# Designing a nanobody against a bacterial MIP18 family-like protein

The target was a bacterial MIP18 family-like domain-containing protein: MSGKPYKMNSNNLKEKIMETLHKVIDPETGIDVVSMGLIKKLEVTDDEKVELIFSPSMPTCPLGFKLAFDIRNAISQVEGVRQIDMQVTDFIYADKLNQILSEVDRTL

The starting nanobody, numbered sequentially along its chain: QVQLQESGGGLVQAGGSLRLSCAASGRLFSRDVMGWFRQAPGKEREFVAAITWGSRTTNYADSVKGRFTISRDNAKNTVYLQMNSLKPEDTAVYYCAAYVFQSGGGVDLYWGQGTQVTVSS

Here is the predicted structure of the unmutated complex.
Amino acid sequence: MSGKPYKMNSNNLKEKIMETLHKVIDPETGIDVVSMGLIKKLEVTDDEKVELIFSPSMPTCPLGFKLAFDIRNAISQVEGVRQIDMQVTDFIYADKLNQILSEVDRTL
Amino acid sequence: QVQLQESGGGLVQAGGSLRLSCAASGRLFSRDVMGWFRQAPGKEREFVAAITWGSRTTNYADSVKGRFTISRDNAKNTVYLQMNSLKPEDTAVYYCAAYVFQSGGGVDLYWGQGTQVTVSS
């Protein structure tokens, strides 16, 4: 029924994002990043901007980069996502990784 | 599928310079990220420098900023690490890495075999 006020796009989009993130596996544990509690915040705004905070649980440096890139790439593949604002926290190279993530966005 | 081959390591005295090269075989795209990591004995592999393949934007670990420069040569499909003002603390095996973003999701991480850099005091 398409005639009522439609706010379900952001809820539906959030559900699709969560489903996709359940497919992102930490190679050290074999467990997905959502089940491990590594996604500290996930919001979808009314203009379909995705806001999330990712905190690697054990920052072996290359895996922290890889998981952040995995998460970013997974969300970018979800139909309807207009923008991704991703912040990494609790990681020794968080500032560097956040800068790289912003550059990946600009080259998409 | 990407293969990475490092070269340019060796023994150098403190204050000296080395240039590492990482030749990539296979296709890289504008959103792929290449970089250098290093591992000293008994330590975890740590970030050194990164460059996005499509942009000239670079990032450096604080311990090497101002001394090391990452660059790329698209014609040779190669990434370089110019290391100046070397210190004994820079002694490590240096690994080239490529983060290749896949269509449909996922990012593959490829490694070179590593090249030893030894800085004598």
């Amino acid at each position: 029924m398409s005639g009522k006020p439609y706010k379900m796009n952001s809820n539906n989009l959030k559900e699709k994002i969560m489903e996709t993130l359940h497919k992102v596996i930490d190679p050290e544990t074999g467990i997905d990043v959502v089940s491990m509690g590594l996604i500290k915040k996930l919001e979808v705004t009314d203009d379909e901007k995705v806001e999330l905070i990712f905190s690697p649980s054990m920052p072996t440096c290359p895996l922290g980069f890889k998981l952040a890139f995995d998460i970013r790439n997974a969300i970018s593949q979800v139909e309807g996502v207009r923008q991704i604002d991703m912040q990494v926290t609790d990681f020794i190279y968080a500032d560097k990784l956040n800068q790289i993530l912003s550059e990946v966005d600009r080259t998409l | 599928q990407v293969q990475l081959q490092e070269s340019g390591g060796g023994l150098v005295q403190a204050g000296g310079s080395l240039r590492l090269s990482c030749a990539a075989s296979g296709r890289l795209f504008s959103r792929d990220v290449m970089g250098w990591f290093r591992q000293a004995p008994g330590k975890e592999r740590e970030f050194v420098a990164a460059i996005t393949w499509g942009s000239r934007t670079t990032n450096y670990a604080d311990s090497v900023k101002g001394r090391f420069t990452i660059s790329r040569d698209n014609a040779k499909n190669t990434v370089y690490l110019q290391m100046n003002s070397l210190k004994p603390e820079d002694t490590a095996v240096y690994y080239c890495a490529a983060y290749v973003f896949q269509s449909g999701g996922g990012v593959d991480l490829y490694w070179g075999q590593g090249t030893q850099v030894t800085v004598s005091s």

All structures and outcomes here were computed, not measured, and each effect came from comparing predicted interfaces.

## Step 1

The binder took lysine in place of Arg31 (CDR1), valine in place of Thr52 (CDR2), and, in CDR3, leucine in place of Gln102 and threonine in place of Val107. On the target, Arg31 had met Leu108, Thr52 had grazed Ile100 and Glu103, and Gln102's backbone had hydrogen-bonded to Asn73. Val107 had lain against Phe69, Asp70 and Asn73, its backbone bonding to Lys66 and Asp70.

Versus the start, the variant was predicted to bind better, and became the working design. Threonine, shaped like valine but bearing a hydroxyl, added a hydrogen bond to the target's Asp70, and Val52 settled against the target's Glu103 and Val104. Either may have helped. Leu102 kept the backbone bond, while Lys31 met the target's Val104, near the like-charged Arg72.

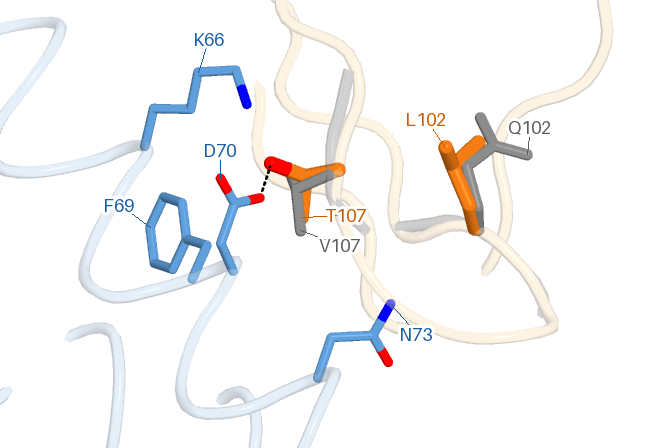
Threonine in place of Val107 and leucine in place of Gln102, with old side chains gray, new ones orange and the target's Lys66, Phe69, Asp70 and Asn73 blue. These views use one predicted model apiece and draw its polar contacts as dashes; a bond that most other predictions lack is treated as absent in the text.

## Step 2

Lysine came in place of Ser55 (CDR2), with CDR3 taking histidine in place of Tyr99, glycine in place of Ser103 and threonine in place of Gly106. Both serines had been peripheral. Tyr99 had covered the target's Phe65, Lys66 and Phe69, and Gly106's backbone had bonded to Asn73.

Due to these substitutions, the predicted interaction was greatly undermined. The smaller, more polar histidine reached only Phe69, and Lys55 approached the target's positive Arg106. Lost packing and repulsion were both plausible causes.

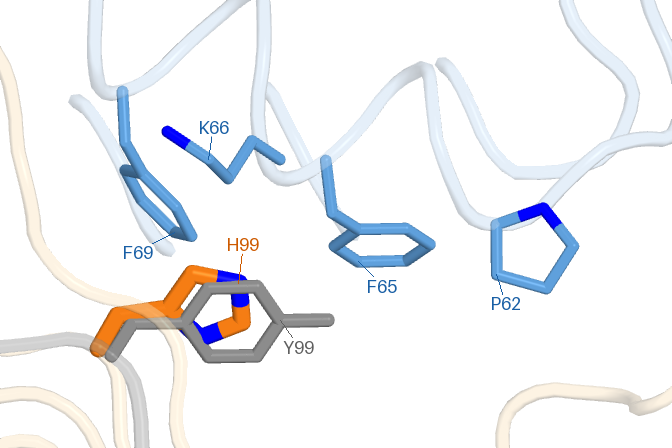
Histidine in place of Tyr99, beside the target's Phe65, Lys66 and Phe69.

## Step 3

The binder received methionine in place of both Lys31 and Tyr99, lysine in place of Ser55, and tyrosine in place of Thr107. Tyr99 and Thr107 had shared the target's Lys66 and Phe69.

The predicted outcome was a large loss of affinity. No reliable pose emerged, though a bulky ring could have crowded the site that small Thr107 had occupied.

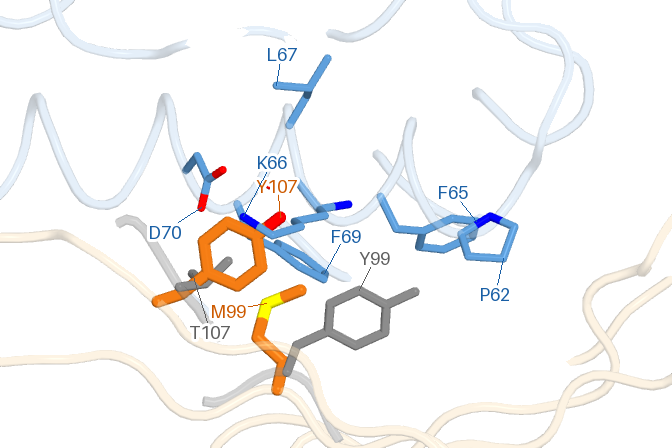
Tyrosine in place of Thr107 and methionine in place of Tyr99, overlaid on the earlier pose near the target's Lys66, Phe69 and Asp70.

## Step 4

CDR3 took arginine in place of Phe101, which had rested on the target's Phe69, Asn73 and Val104, and tyrosine in place of Gly104, which had brushed Gln77.

In this variant, the binder's modelled hold was much weaker. Arginine hydrogen-bonded to the target's Asn73 but left Phe69 and Val104, and tyrosine found no lasting partner. Neighbouring backbone bonds to Asn73 vanished too, suggesting that a new polar contact could not repay lost nonpolar packing and a disturbed loop.

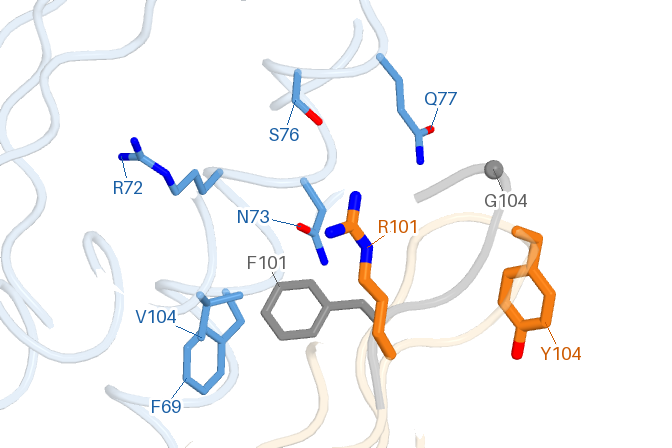
Arginine in place of Phe101 and tyrosine in place of Gly104, near the target's Phe69, Asn73, Gln77 and Val104.

## Step 5

The substitutions were isoleucine in place of Ser30, serine in place of Thr57, leucine in place of Gly105 and proline in place of Leu109. Thr57 had hydrogen-bonded to the target's Glu103 and Leu109 had leaned on Lys66; the others had made only glancing contact.

Versus the working design, predicted binding was far worse. The complex could not be modelled with confidence. Removing a glycine and adding a proline both restrict a backbone, which may have distorted CDR3.

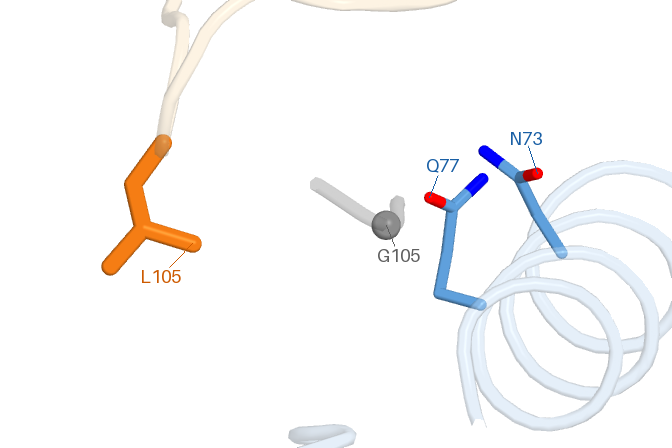
Leucine in place of Gly105, overlaid on the earlier pose near the target's Asn73 and Gln77.

## Step 6

CDR3 received aspartate in place of Gly104, at the edge of the target's Gln77, and valine in place of Thr107, whose hydroxyl had bonded to Asp70.

Due to this pair, the computed interaction was undermined. Valine kept the backbone bonds but lost the side-chain one, while aspartate gained nothing. This supported a role for the hydroxyl, although losing glycine could also have mattered.

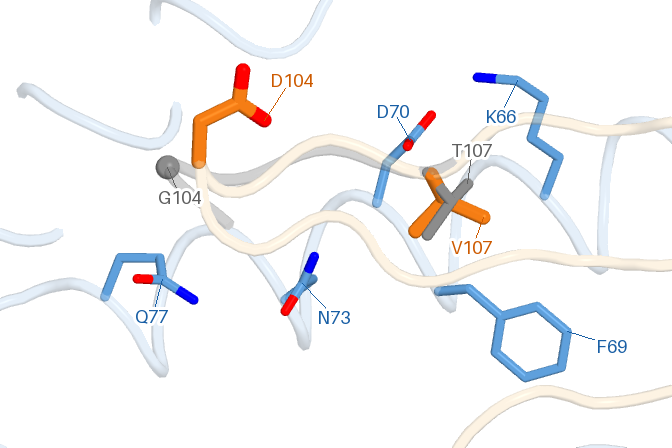
Valine in place of Thr107 and aspartate in place of Gly104, near the target's Asp70, Asn73 and Gln77.

## Step 7

The binder took leucine in place of Val33, histidine in place of Thr57, tyrosine in place of Phe101 and aspartate in place of Leu109. Val33, in CDR1, had contacted the target's Phe69 and Ile100, sharing Phe69 with Phe101.

A large loss of affinity was predicted. Without a dependable pose, crowding around the target's Phe69 was only a possibility.

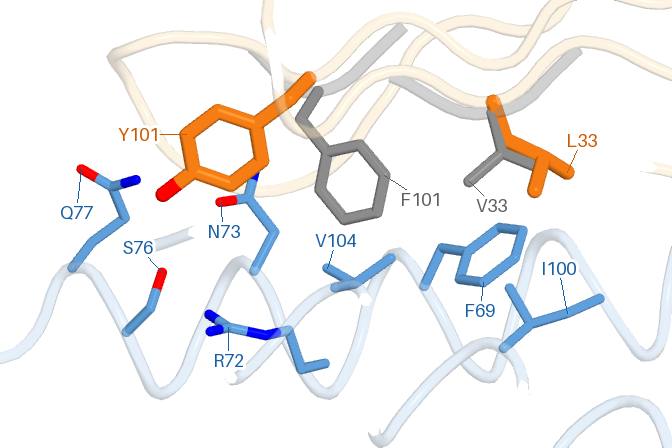
Tyrosine in place of Phe101 and leucine in place of Val33, overlaid on the earlier pose near the target's Phe69 and Ile100.

## Step 8

Isoleucine came in place of both Val33 and Leu109, lysine in place of Ser55, and threonine in place of Leu102. The outgoing Val33 and Leu109 had packed against the target through side chains, whereas Leu102 had bonded to Asn73 through its backbone.

In this variant, the predicted hold was weaker. Both isoleucines kept their predecessors' partners, and Thr102 added a backbone bond to the target's Gln77, so the contacts did not explain the decline.

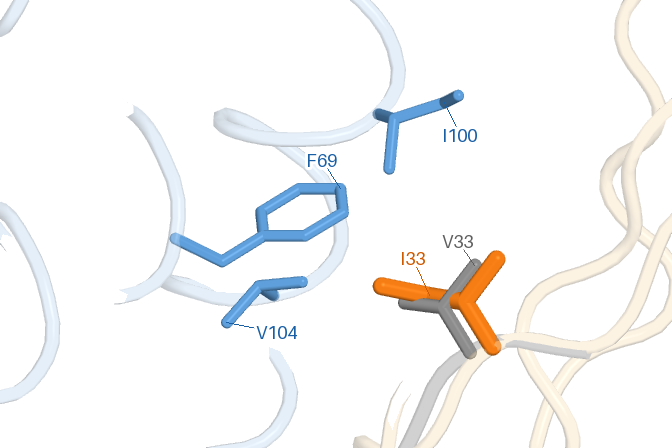
Isoleucine in place of Val33, beside the target's Phe69, Ile100 and Val104.

## Step 9

The substitutions were leucine in place of Lys31, tyrosine in place of Asn59, asparagine in place of Gly104 and arginine in place of Thr107. Asn59, in CDR2, had hydrogen-bonded to the target's Gln99 and touched Ile100.

Versus the working design, the variant was expected to bind far worse. Its placement was uncertain, but large side chains at binder positions 59 and 107 may have obstructed the approach.

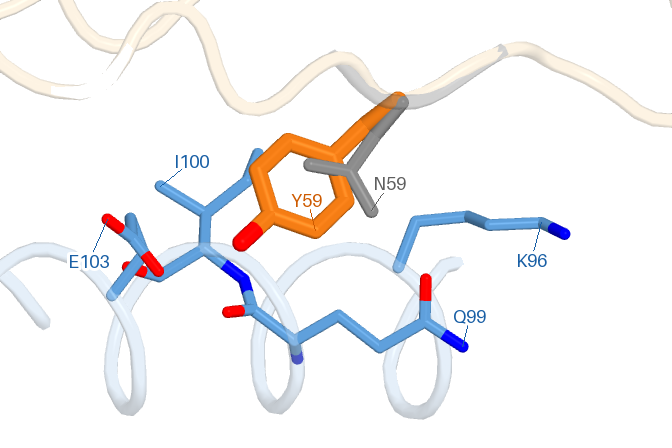
Tyrosine in place of Asn59, overlaid on the earlier pose near the target's Gln99 and Ile100.

## Step 10

CDR3 took phenylalanine in place of Tyr99, which had covered the target's Phe65, Lys66 and Phe69, and leucine in place of Gly106, which had offered only a backbone bond to Asn73.

Due to this pair, the predicted interaction was reinforced, and the variant became the working design. Phenylalanine kept the same partners without a hydroxyl to bury. Leucine reached the target's Val24, Asp70 and Ala74, and nearby CDR3 backbone gained bonds to Asn73 and Gln77. The loop seemed better seated, though neither substitution was tested alone.

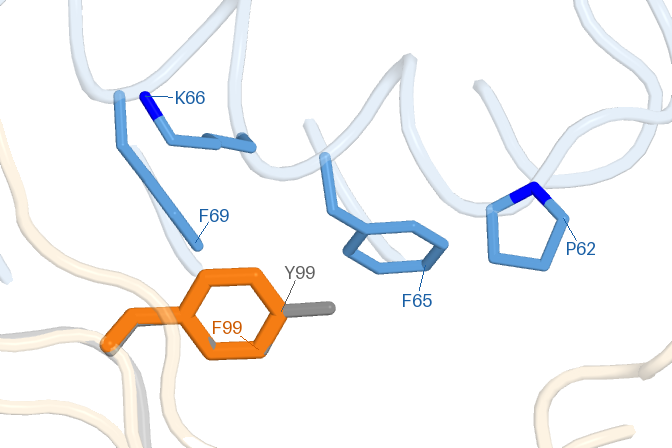
Phenylalanine in place of Tyr99, beside the target's Phe65, Lys66 and Phe69.

## Step 11

The binder received proline in place of Ser55, lysine in place of Asn59, tyrosine in place of Phe99 and alanine in place of Thr107. Ser55 by now hydrogen-bonded to the target's Glu103, as Asn59 did to Gln99 and Thr107 to Asp70.

The prediction was a large loss of affinity. No trustworthy pose was found, perhaps because several polar anchors went at once.

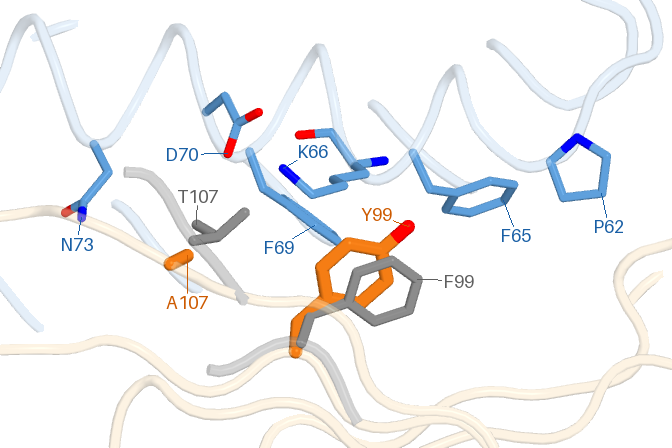
Tyrosine in place of Phe99 and alanine in place of Thr107, overlaid on the earlier pose near the target's Phe69 and Asp70.

## Step 12

Serine came in place of both Asn59 and Thr107, and tyrosine in place of both Phe99 and Phe101. The two rings and Thr107 had all lain against the target's Phe69.

In this variant, the modelled hold was weaker. Ser59 kept the bond to the target's Gln99, but Tyr99 traded Phe65 and Lys66 for bonds to Asp70, and Tyr101 kept only Asn73. Ser107 lost the bonds to Lys66 and Asp70. The added hydroxyls may have drawn the rings off their nonpolar partners.

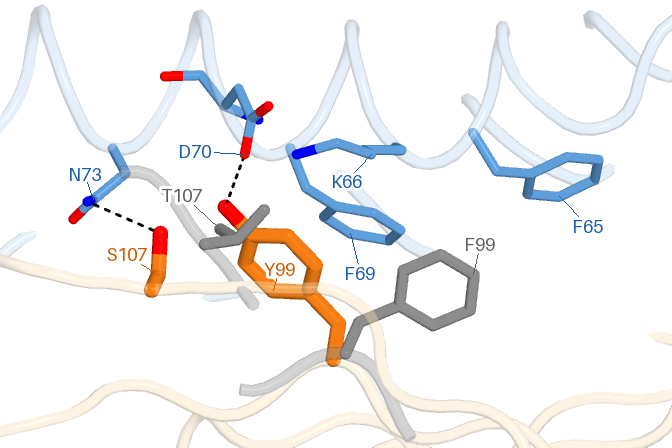
Tyrosine in place of Phe99 and serine in place of Thr107, near the target's Phe69, Asp70 and Asn73.

## Step 13

The binder took leucine in place of both Val52 and Asn59, glutamate in place of Gly104 and proline in place of Leu106. The backbones of Gly104 and Leu106 had bonded to the target's Gln77 and Asn73, respectively.

Versus the working design, computed binding was far worse. No pose was convincing. Proline lacks an amide hydrogen and stiffens the chain, so it may have broken this backbone pairing.

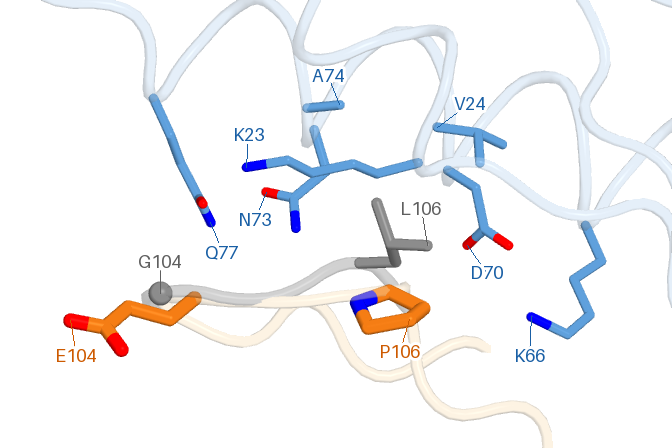
Proline in place of Leu106 and glutamate in place of Gly104, overlaid on the earlier pose near the target's Asn73 and Gln77.

## Step 14

CDR3 received methionine in place of Phe101, which had spanned the target's Phe69, Asn73 and Val104, and serine in place of Gly104, whose backbone had bonded to Gln77.

Due to these substitutions, the predicted interaction was undermined. Methionine reached only Phe69, and the loop lost its bonds to Gln77. A flexible chain probably covered less than the ring, and the turn may have needed glycine.

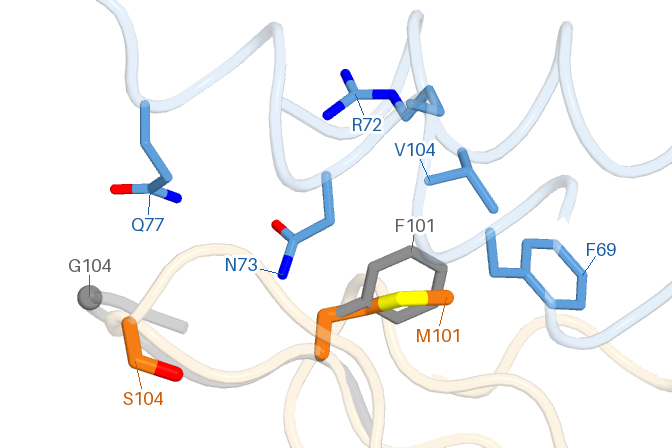
Methionine in place of Phe101 and serine in place of Gly104, near the target's Phe69, Asn73 and Gln77.

## Step 15

Arginine came in place of both Thr57, a partner of the target's Glu103, and Leu106, which had lain against Val24, Asp70 and Ala74.

The predicted outcome was essentially no change in affinity, and the working design stayed. Arg57 still touched Glu103, without the hydrogen bond. The binder's Arg106 lost leucine's packing but kept the backbone bond to the target's Asn73. Either the old side-chain contacts were dispensable, or new ones from the binder's Lys31 and Phe47 compensated.

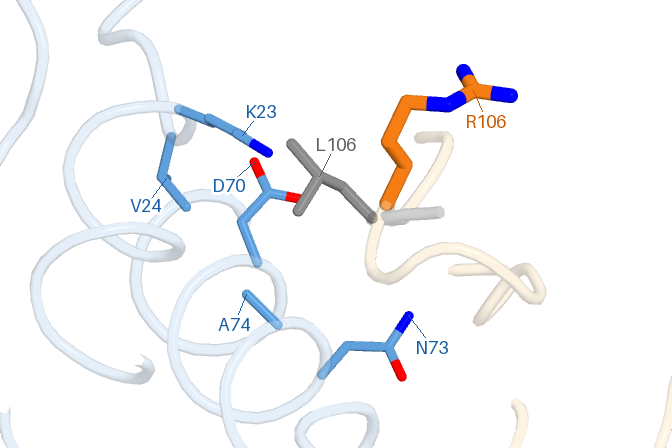
Arginine in place of Leu106, near the target's Val24, Asp70, Asn73 and Ala74.

## Step 16

The substitutions were phenylalanine in place of Lys31, lysine in place of Thr57, tryptophan in place of Phe99 and asparagine in place of Gly104. Lys31 had sat near the target's Arg72, and Phe99 on Phe65, Lys66 and Phe69.

In this variant, the expected hold was weaker. Phe31 removed a repulsion but found no partner, Lys57 lost the bond to the target's Glu103, and tryptophan missed Lys66. The loop again released Gln77, consistent with a need for glycine.

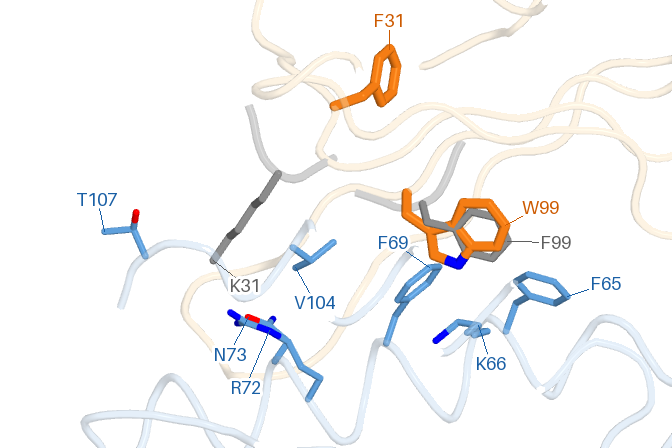
Tryptophan in place of Phe99 and phenylalanine in place of Lys31, near the target's Phe65, Phe69 and Arg72.

## Step 17

CDR3 took tyrosine in place of Phe99, asparagine in place of Gly104, arginine in place of Leu106 and phenylalanine in place of Leu109. Phe99 and Leu109 had both touched the target's Lys66.

Versus the working design, predicted binding was far worse. The pose was too uncertain to interpret, though arginine's earlier tolerance pointed toward the other substitutions.

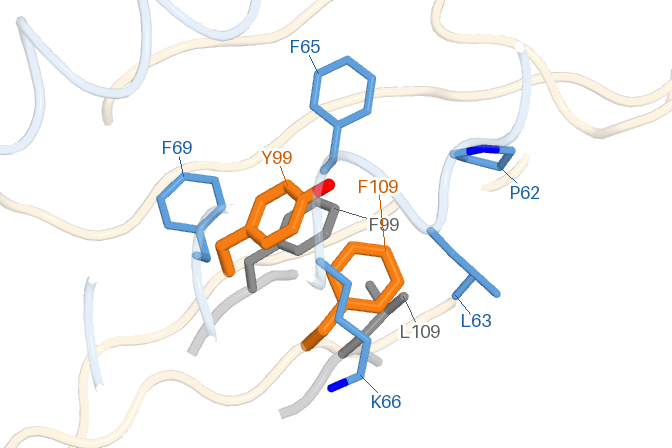
Tyrosine in place of Phe99 and phenylalanine in place of Leu109, overlaid on the earlier pose near the target's Lys66.

## Step 18

The binder received alanine in place of Ser55, tryptophan in place of Phe101, glycine in place of Leu106 and serine in place of Thr107. Ser55 had bonded to the target's Glu103, Phe101 and Thr107 had flanked Phe69, and Leu106 had reached Val24.

Due to these substitutions, the modelled interaction was greatly undermined. All those contacts disappeared, although serine still bonded to the target's Asp70. Threonine's methyl group may therefore have mattered alongside its hydroxyl.

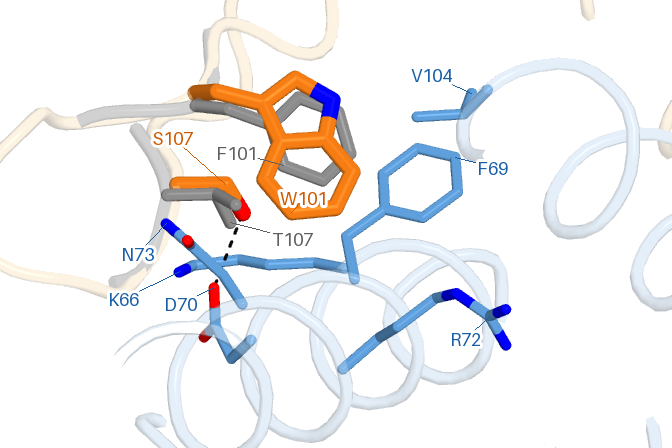
Tryptophan in place of Phe101 and serine in place of Thr107, near the target's Phe69, Asp70 and Arg72.

## Step 19

Alanine came in place of Ser30, which had skimmed the target's Thr107, and tyrosine in place of Leu109, which had leaned on Lys66.

A large loss of affinity was predicted. Both new residues kept the same partners, leaving the result unexplained by contacts.

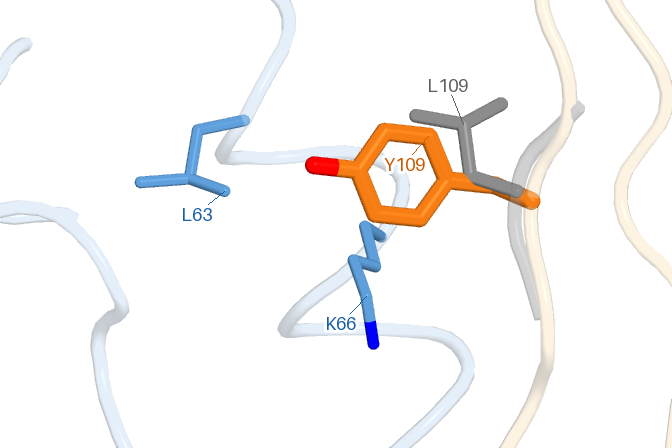
Tyrosine in place of Leu109, beside the target's Leu63 and Lys66.

## What the target wants

The best design, from step 10, had a confidently modelled interface and was predicted to bind far better than the start. It carried Lys31, Val52, Phe99, Leu102, Leu106 and Thr107: QVQLQESGGGLVQAGGSLRLSCAASGRLFSKDVMGWFRQAPGKEREFVAAIVWGSRTTNYADSVKGRFTISRDNAKNTVYLQMNSLKPEDTAVYYCAAFVFLSGGLTDLYWGQGTQVTVSS

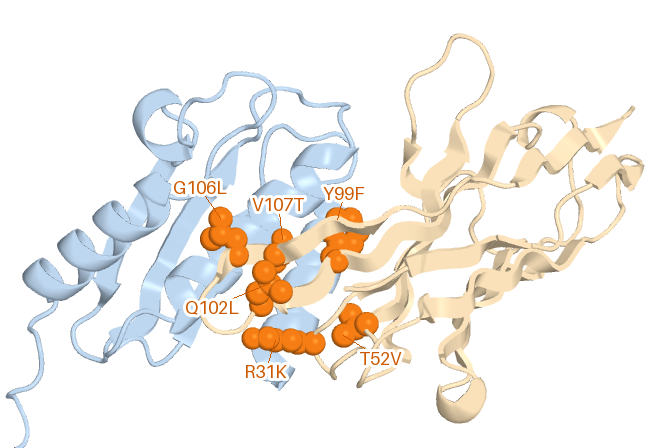
The final complex, with the target pale blue, the binder pale orange and side chains differing from the start as orange spheres.

The predictions favored nonpolar cover for the target's helical Phe65 and Phe69, with phenylalanine at binder positions 99 and 101, supported by Val33 and framework Phe37 and Phe47. They favored threonine at binder position 107, touching the target's Phe69 while bonding to Asp70, and a glycine-rich CDR3 turn whose backbone met the target's Asn73 and Gln77. Binder position 106 accepted leucine or arginine. Small polar residues at binder positions 55, 57 and 59 suited the target's Glu103 and Gln99, though position 57 tolerated arginine.

The predictions argued against proline in CDR3, bulk at binder position 107, and replacing the binder's Phe101, Gly104 or Leu109. Because substitutions always came in groups, these preferences remained inferences.